The target is beta-phosphoglucomutase from Clostridium, an enzyme that interconverts glucose phosphates.

Target sequence, possibly one domain of the protein: MKKVEGCIFHLDYILSYSANSMGLKDLKRFLINLRMSDMKLAVISKNNNMLDIIKMLKIEDFFDVILNNNLDDDFKPLLLKASEKLDIPSENCVVFDSEIDGLNEAKLLNMTAIGIGTNIEPNMADKIIPNLSDVNSSILNFN

The binder is a helical minibinder of 64 residues, starting from: NMTPAELANWKTELKNHRKLIRAVKAFVDDEEAAGHGGYPEIKAIQRHHKKLKRRLVVLEAAGP

The two are predicted to dock like this:
């Protein structure tokens, strides 16, 4: 059985999904379903307004770890810092992203990359889903 | 007696667990206000909310 213990999200993807109330509701439901499966959650961003944005969307309380790269110690990738703060090895982390750069970084760190959206080529991620509607923690089963 | 590291971890876990309870309650409250409280999915989340509150009692008891 695959041991997925942590899920890491890029804020930019969350922002694109929260453009309307239905998308934000789908996101919150998905985050709740992950927590119902005892997953730890992290969100990362390059955006200096990250905390204000997360509070405005009312999603701050879903995340165990919230990180941005507004610190001067940018030598370590945010994804790696997130897994360390979650206290979860990289190989037990899953990254959700719609952008190739984030998916590639996850793979380079030996994390599982799940692509979300319709613009993702099959080889860009370990698994691809079109959206977060009606998705539960079963998406994390890789056997 | 907890070591300082164990105490810090317990405080963080307690904080995160309380945050999760708030987030789930807020979601359920919004769905109930929208008239969706009877949906099977929402009922499942309500049951999980109760489970989280029971887990909180255990977590609080594990501390100093």
């Amino acid at each position: 059985m695959k041991k997925v213990e942590g899920c890491i999200f890029h804020l930019d993807y969350i922002l694109s999904y929260s453009a309307n109330s239905m998308g934000l509701k789908d996101l919150k439901r998905f985050l709740i379903n992950l927590r119902m499966s005892d997953m730890k959650l992290a969100v990362i961003s390059k955006n200096n307004n990250m905390l204000d944005i997360i509070k405005m969307l009312k999603i701050e309380d879903f995340f165990d770890v919230i990180l941005n790269n507004n610190l001067d110690d940018d030598f370590k990738p945010l994804l790696l810092k997130a897994s360390e703060k979650l206290d979860i090895p990289s190989e037990n982390c899953v990254v959700f992203d719609s952008e190739i750069d984030g998916l590639n970084e996850a793979k380079l760190l030996n994390m599982t990359a799940i692509g979300i959206g319709t613009n993702i080529e099959p080889n860009m991620a370990d698994k691809i889903i079109p959206n977060l509607s009606d998705v539960n923690s079963s998406i994390l089963n890789f056997n | 007696n907890m070591t300082p590291a164990e105490l810090a971890n317990w405080k963080t876990e307690l904080k995160n667990h309380r945050k999760l309870i708030r987030a789930v309650k807020a979601f359920v409250d919004d769905e109930e206000a929208a008239g969706h409280g009877g949906y099977p999915e929402i009922k499942a989340i309500q049951r999980h909310h109760k489970k989280l509150k029971r887990r909180l009692v255990v977590l609080e008891a594990a501390g100093p």

The site comprises the target's helical residues K25, K28, R29, I32, N33, R35, M36, E60, D61 and F62, and its loop residues D38, F63 and D64. Every structure and effect on binding here is computed by a prediction model, not measured. Each mutant carries swaps in the binder and is compared with the template, the best design so far.

## Mutant 1

Should I prioritize N to Y at position 16 with E to D at position 31?

Result: No, predicted binding falls sharply. In the template's first helix, N16 rests against target D64 and E31 forms a salt bridge with target K25. The mutant has no reliable pose. Tyrosine may crowd D64, or the shorter aspartate may sit less well.

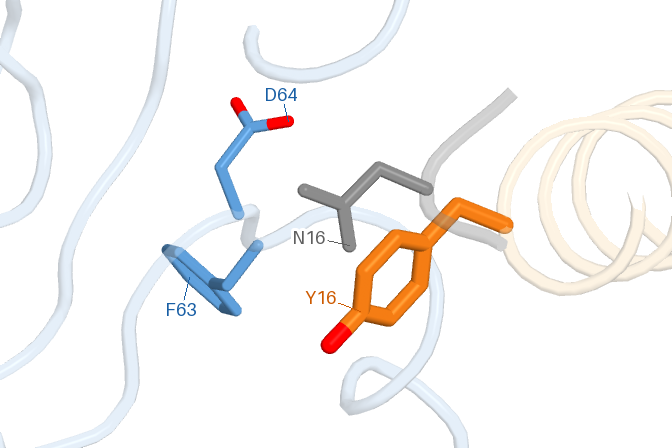
N to Y at binder position 16 near target F63 and D64, with the old side chain gray, the new one orange and target residues blue. Each close-up shows one of several predicted models, with close polar atoms joined by dashes; only those that persist from model to model count as bonds in the text.

## Mutant 2

Does F to E at position 27 with H to L at position 48 damage binding?

Result: It does; predicted binding suffers badly. Binder F27, on the first helix, lies against target K28, R29 and I32, while binder H48, on the second, meets target M36. The model cannot place the mutant confidently. Glutamate might seem suited to lysine and arginine, but their stems and I32 offer a greasy surface that probably prefers a ring.

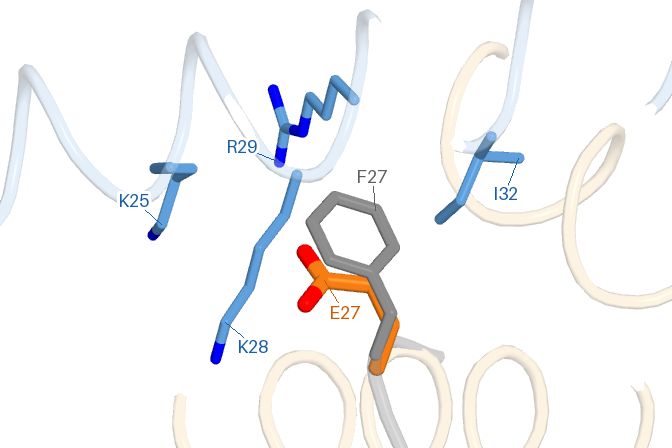
F to E at binder position 27, with target K25, K28, R29 and I32.

## Mutant 3

Is L to W at position 20 with E to Y at position 41 a gain in affinity?

Result: No, predicted affinity drops. Binder L20 touches target R35, and tryptophan also reaches target I32 and F62. On the second helix, Y41 trades a salt bridge with target R29 for packing there and a hydrogen bond to target K25. However, binder N16 leaves target D64 and binder R55 loses its salt bridge to target D38, suggesting that the added bulk shifts the fit.

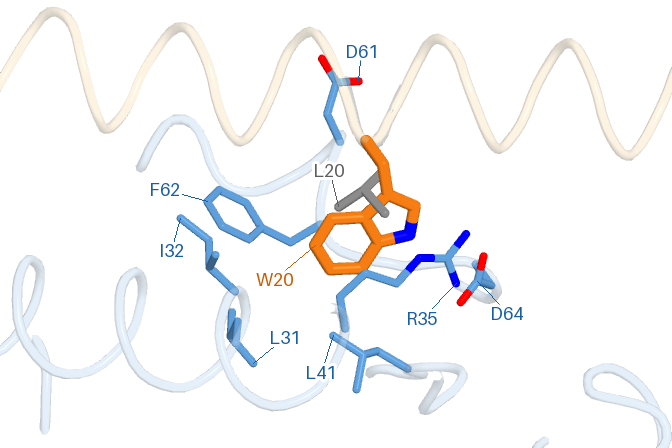
L to W at binder position 20, with target residues including I32, R35 and F62.

## Mutant 4

Will A to F at position 23 with R to H at position 55 bind the target worse?

Result: Yes, much worse in the prediction, with no dependable pose. Binder A23 sits against target D61 and F62, where a ring may not fit. Histidine, shorter than arginine and mostly neutral, is also unlikely to keep the salt bridge from binder position 55 to target D38.

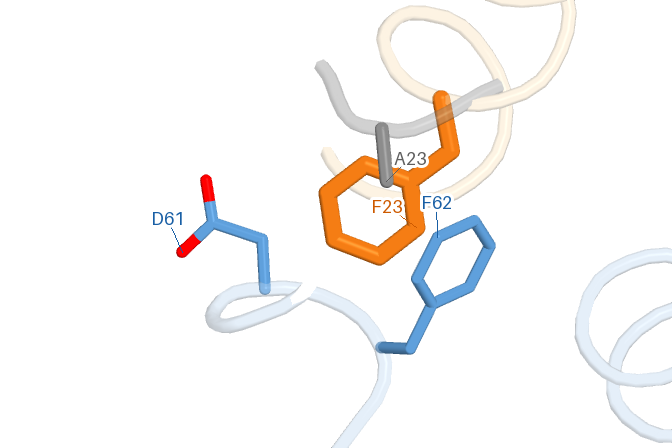
A to F at binder position 23, with target D61 and F62.

## Mutant 5

What is the verdict on A to G at position 23 with V to I at position 28: help, hindrance or neither?

Result: A predicted help, and this becomes the template. Binder G23 only grazes target D61 and F62, where alanine packed, and binder V24 now meets target I32. Binder position 28 makes no lasting target contact with either side chain. Removing a methyl group may let the helix settle differently, though the contacts do not show which swap helps.

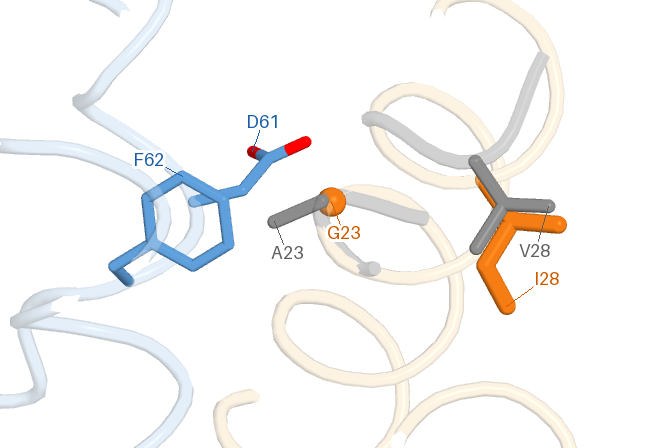
A to G at binder position 23 and V to I at position 28, with target D61 and F62.

## Mutant 6

Is E to L at position 41 with I to A at position 45 worth synthesizing for tighter binding?

Result: No, it is predicted to bind far worse, and its placement is uncertain. In this template, binder E41 only brushes target R29, while binder I45 packs against target I32. Alanine probably leaves a gap in that hydrophobic contact, and leucine removes a favorable charge near R29.

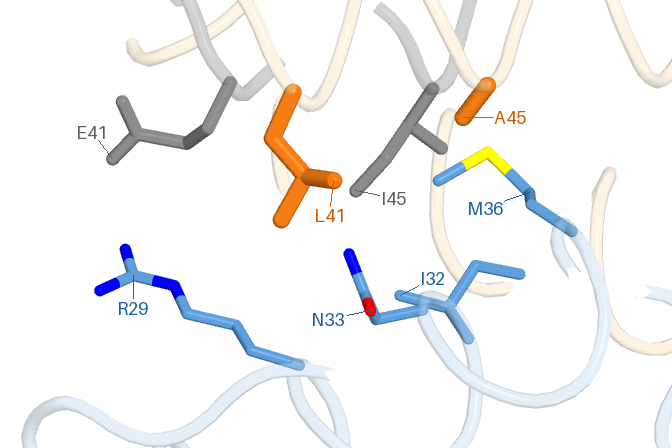
E to L at binder position 41 and I to A at position 45, with target R29, I32, N33 and M36.

## Mutant 7

Should E to G at position 41 with R to Q at position 55 be a priority?

Result: No, modelled binding falls. The binder gives up its light touch on target R29 and its salt bridge with target D38, and neither new residue finds a steady partner. Those losses may matter, and glycine may also loosen the second helix.

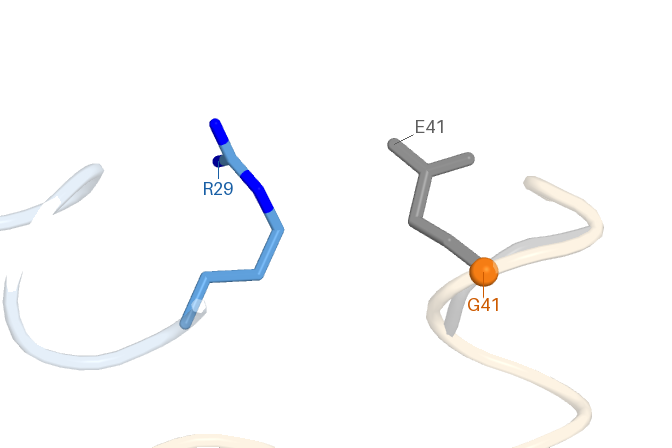
E to G at binder position 41, with target R29.

## Mutant 8

Does Q to K at position 46 with H to F at position 48 harm binding?

Result: It doesn't; predicted binding improves, and this becomes the template. Where binder H48 touched only target M36, F48 also lies against target R35. Binder position 46 has no stable target contact before or after. The gain comes even though binder N16 loses a hydrogen bond to target D64 and binder V24 eases away from target I32. A nonpolar ring against methionine and the arginine stem is the likelier cause, but the swaps are not tested separately.

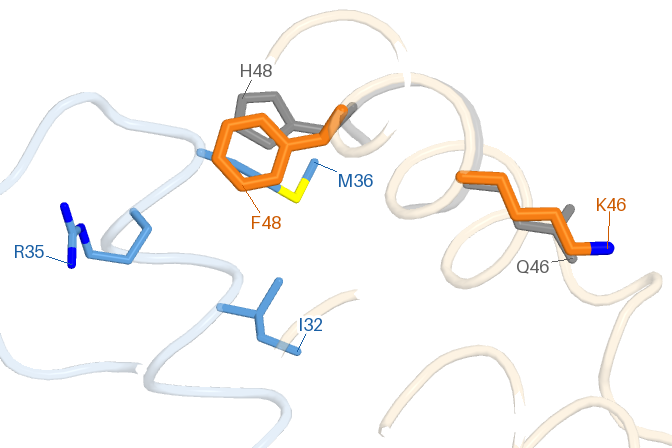
H to F at binder position 48 and Q to K at position 46, with target I32, R35 and M36.

## Mutant 9

Does F to V at position 27 with F to M at position 48 raise affinity?

Result: No, computed affinity drops steeply, and no convincing pose emerges. The binder loses one ring from target K28, R29 and I32 and another from target R35 and M36. Both replacements are hydrophobic, which suggests that size and shape matter at one or both positions.

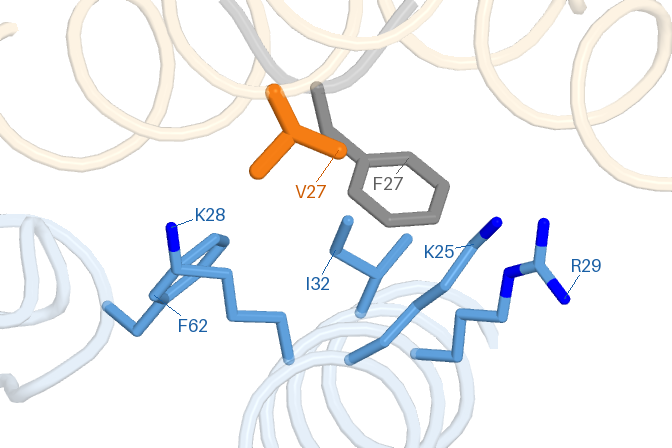
F to V at binder position 27, with target K25, K28, R29, I32 and F62.

## Mutant 10

Is the mutant with E to W at position 31 and E to K at position 41 going to bind worse?

Result: Yes, it is expected to. Binder W31 loses the salt bridge to target K25 and gains no steady contact. In the current template, binder E41 packs and forms a salt bridge with target R29 and hydrogen bonds to target N33. Lysine instead puts a positive charge beside R29. Both swaps remove acids from a basic stretch of the target, a plausible reason for the decline.

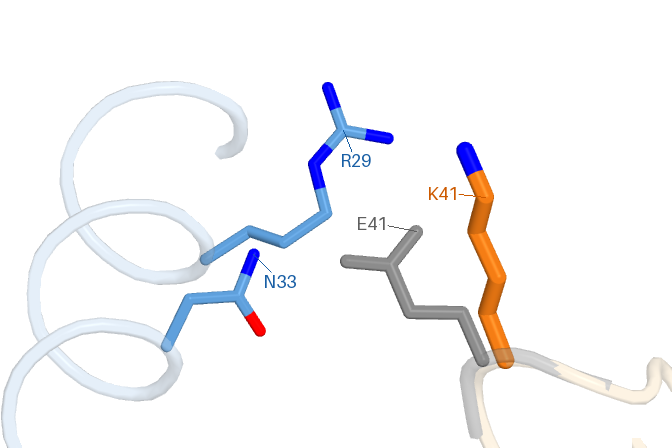
E to K at binder position 41, with target R29 and N33.

## Mutant 11

Is F to K at position 27 with R to S at position 55 a help, a hindrance or neither?

Result: A large predicted hindrance, leaving no trustworthy pose. Lysine would replace the binder's ring with a positive charge near target K28 and R29, and serine is probably too short to reach target D38. Neither charge tried at binder position 27 appears to replace the ring's packing.

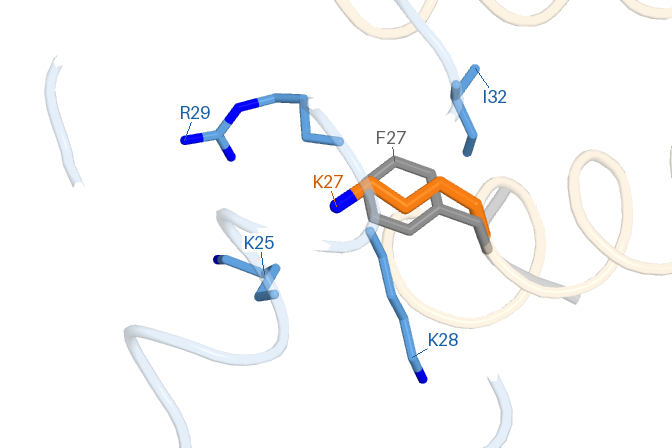
F to K at binder position 27, laid onto the template's pose, with target K25, K28, R29 and I32.

## Mutant 12

For tighter binding, is it worth making F to M at position 27 with E to D at position 31?

Result: No, predicted binding is far weaker. Yet binder M27 still touches target K28, R29 and I32, binder D31 forms salt bridges with target K25 and R29, and binder V24 regains target I32. The contacts do not explain the loss. Flexible methionine may fill the surface less well than a flat ring, but aspartate, also present in mutant 1, could contribute.

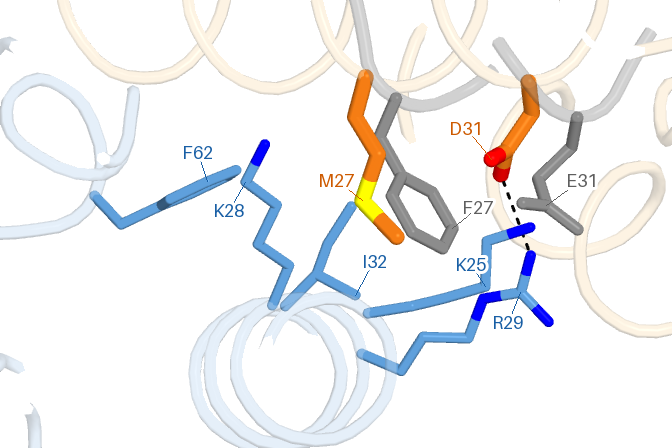
F to M at binder position 27 and E to D at position 31, with target K25, K28, R29, I32 and F62.

## Mutant 13

Should I prioritize L to H at position 20 with V to F at position 24?

Result: No, predicted binding falls. Binder H20 keeps the packing against target R35 and adds hydrogen bonds to it and to target D64. Binder F24 covers target I32, R35 and M36, where valine just skimmed I32 and F62. Binder R22 also gains packing with target D61, and binder I45 with target M36. These contacts leave the decline unexplained; as in mutant 3, touching more of the target need not mean fitting it better.

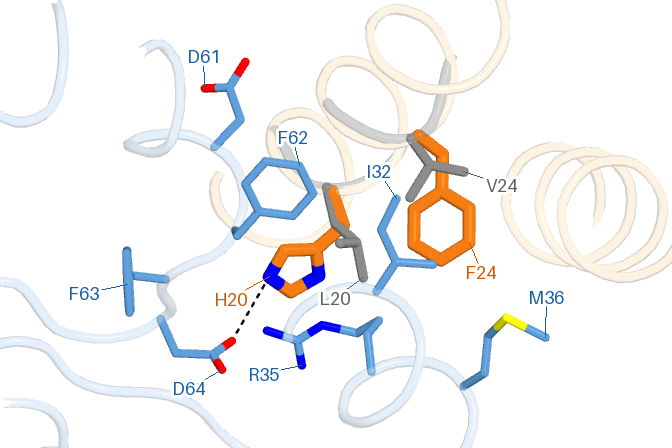
L to H at binder position 20 and V to F at position 24, with target residues including I32, R35, M36 and D64.

## Mutant 14

Is binding damaged by R to N at position 22 with F to I at position 48?

Result: It is, severely in the model, which finds no secure placement. Neutral asparagine cannot keep binder R22's salt bridge with target D61. Branched isoleucine probably covers target R35 and M36 less well than a ring, consistent with the mutants carrying leucine or methionine there.

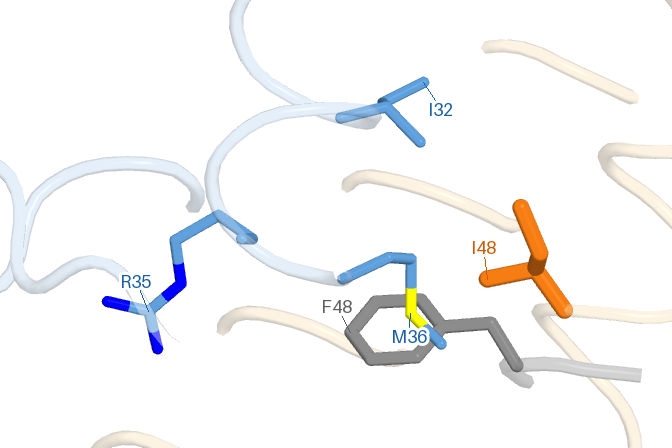
F to I at binder position 48, with target I32, R35 and M36.

## Mutant 15

Is E to R at position 41 with R to K at position 55 a gain in affinity?

Result: No, predicted affinity is about unchanged, and the template stays. Binder R41 gives up glutamate's bonds to target R29 and N33 and brings a like charge near R29, but it forms a salt bridge with target D134. Binder K55 no longer holds target D38. The new bridge, which lysine does not make in mutant 10, may offset these losses. Neither original salt bridge seems indispensable.

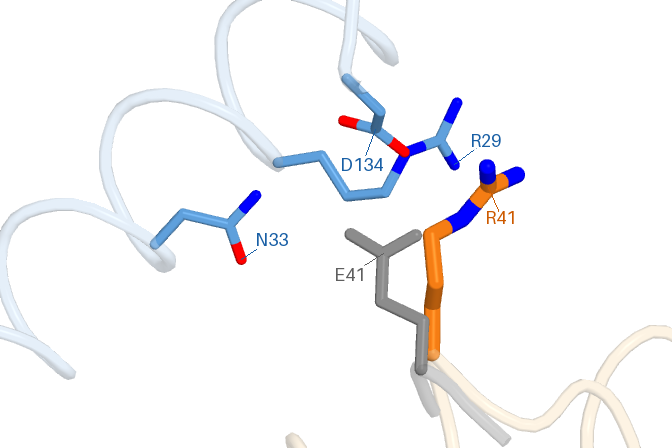
E to R at binder position 41, with target R29, N33 and D134.

## Mutant 16

Will E to M at position 41 with I to R at position 45 bind worse?

Result: Yes, far worse by prediction. Binder M41 makes no lasting contact where glutamate engaged target R29 and N33. Binder R45 still packs against target I32 and hydrogen bonds to N33, while binder E31 gains a salt bridge with R29. These gains apparently cannot make up for losing the acid, placing a charge on a hydrophobic patch, or both.

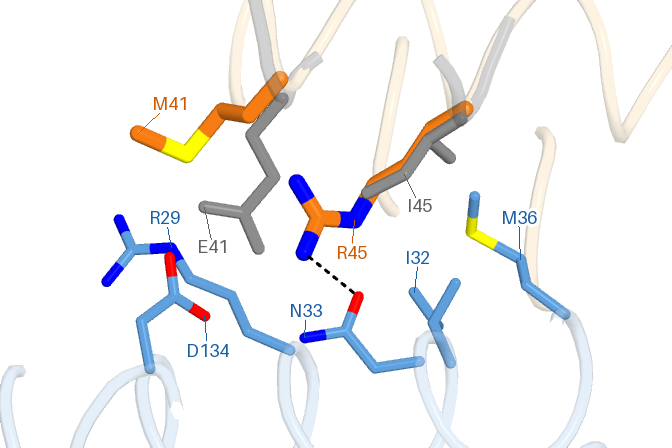
I to R at binder position 45 and E to M at position 41, with target R29, I32, N33, M36 and D134.

## What the target wants

The best design is mutant 8, which has a confidently modelled interface and is predicted to bind far better than the start. It carries A to G at position 23, V to I at position 28, Q to K at position 46 and H to F at position 48.

Final sequence: NMTPAELANWKTELKNHRKLIRGVKAFIDDEEAAGHGGYPEIKAIKRFHKKLKRRLVVLEAAGP

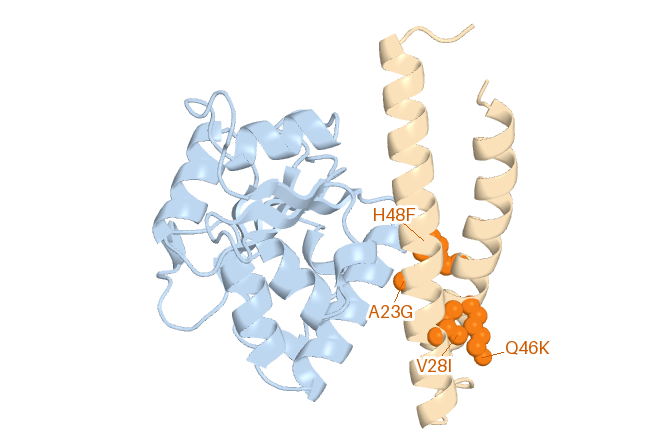
The final complex, with the target pale blue, the binder pale orange and side chains that differ from the start as orange spheres.

Because all swaps come in pairs, preferences at single positions are inferences. The predictions favor a hydrophobic center: binder F27 against target K28, R29 and I32, binder F48 against target R35 and M36, binder I45 against target I32, and binder L20 against R35. They also favor a very small residue at binder position 23, facing target D61 and F62.

Around that center, they favor complementary charges, pairing binder E31 with target K25, binder R22 with target D61, binder R55 with target D38, and binder E41 with target R29. The last two look negotiable when binder R41 reaches target D134. Binder N16 and K19 complete the edge against target D64 and D61, respectively.

The predictions argue against nonaromatic side chains at binder positions 27 and 48, alanine or arginine at 45, uncharged residues at 41, and bulky rings at 16, 20, 23 and 24, even where those rings add contacts.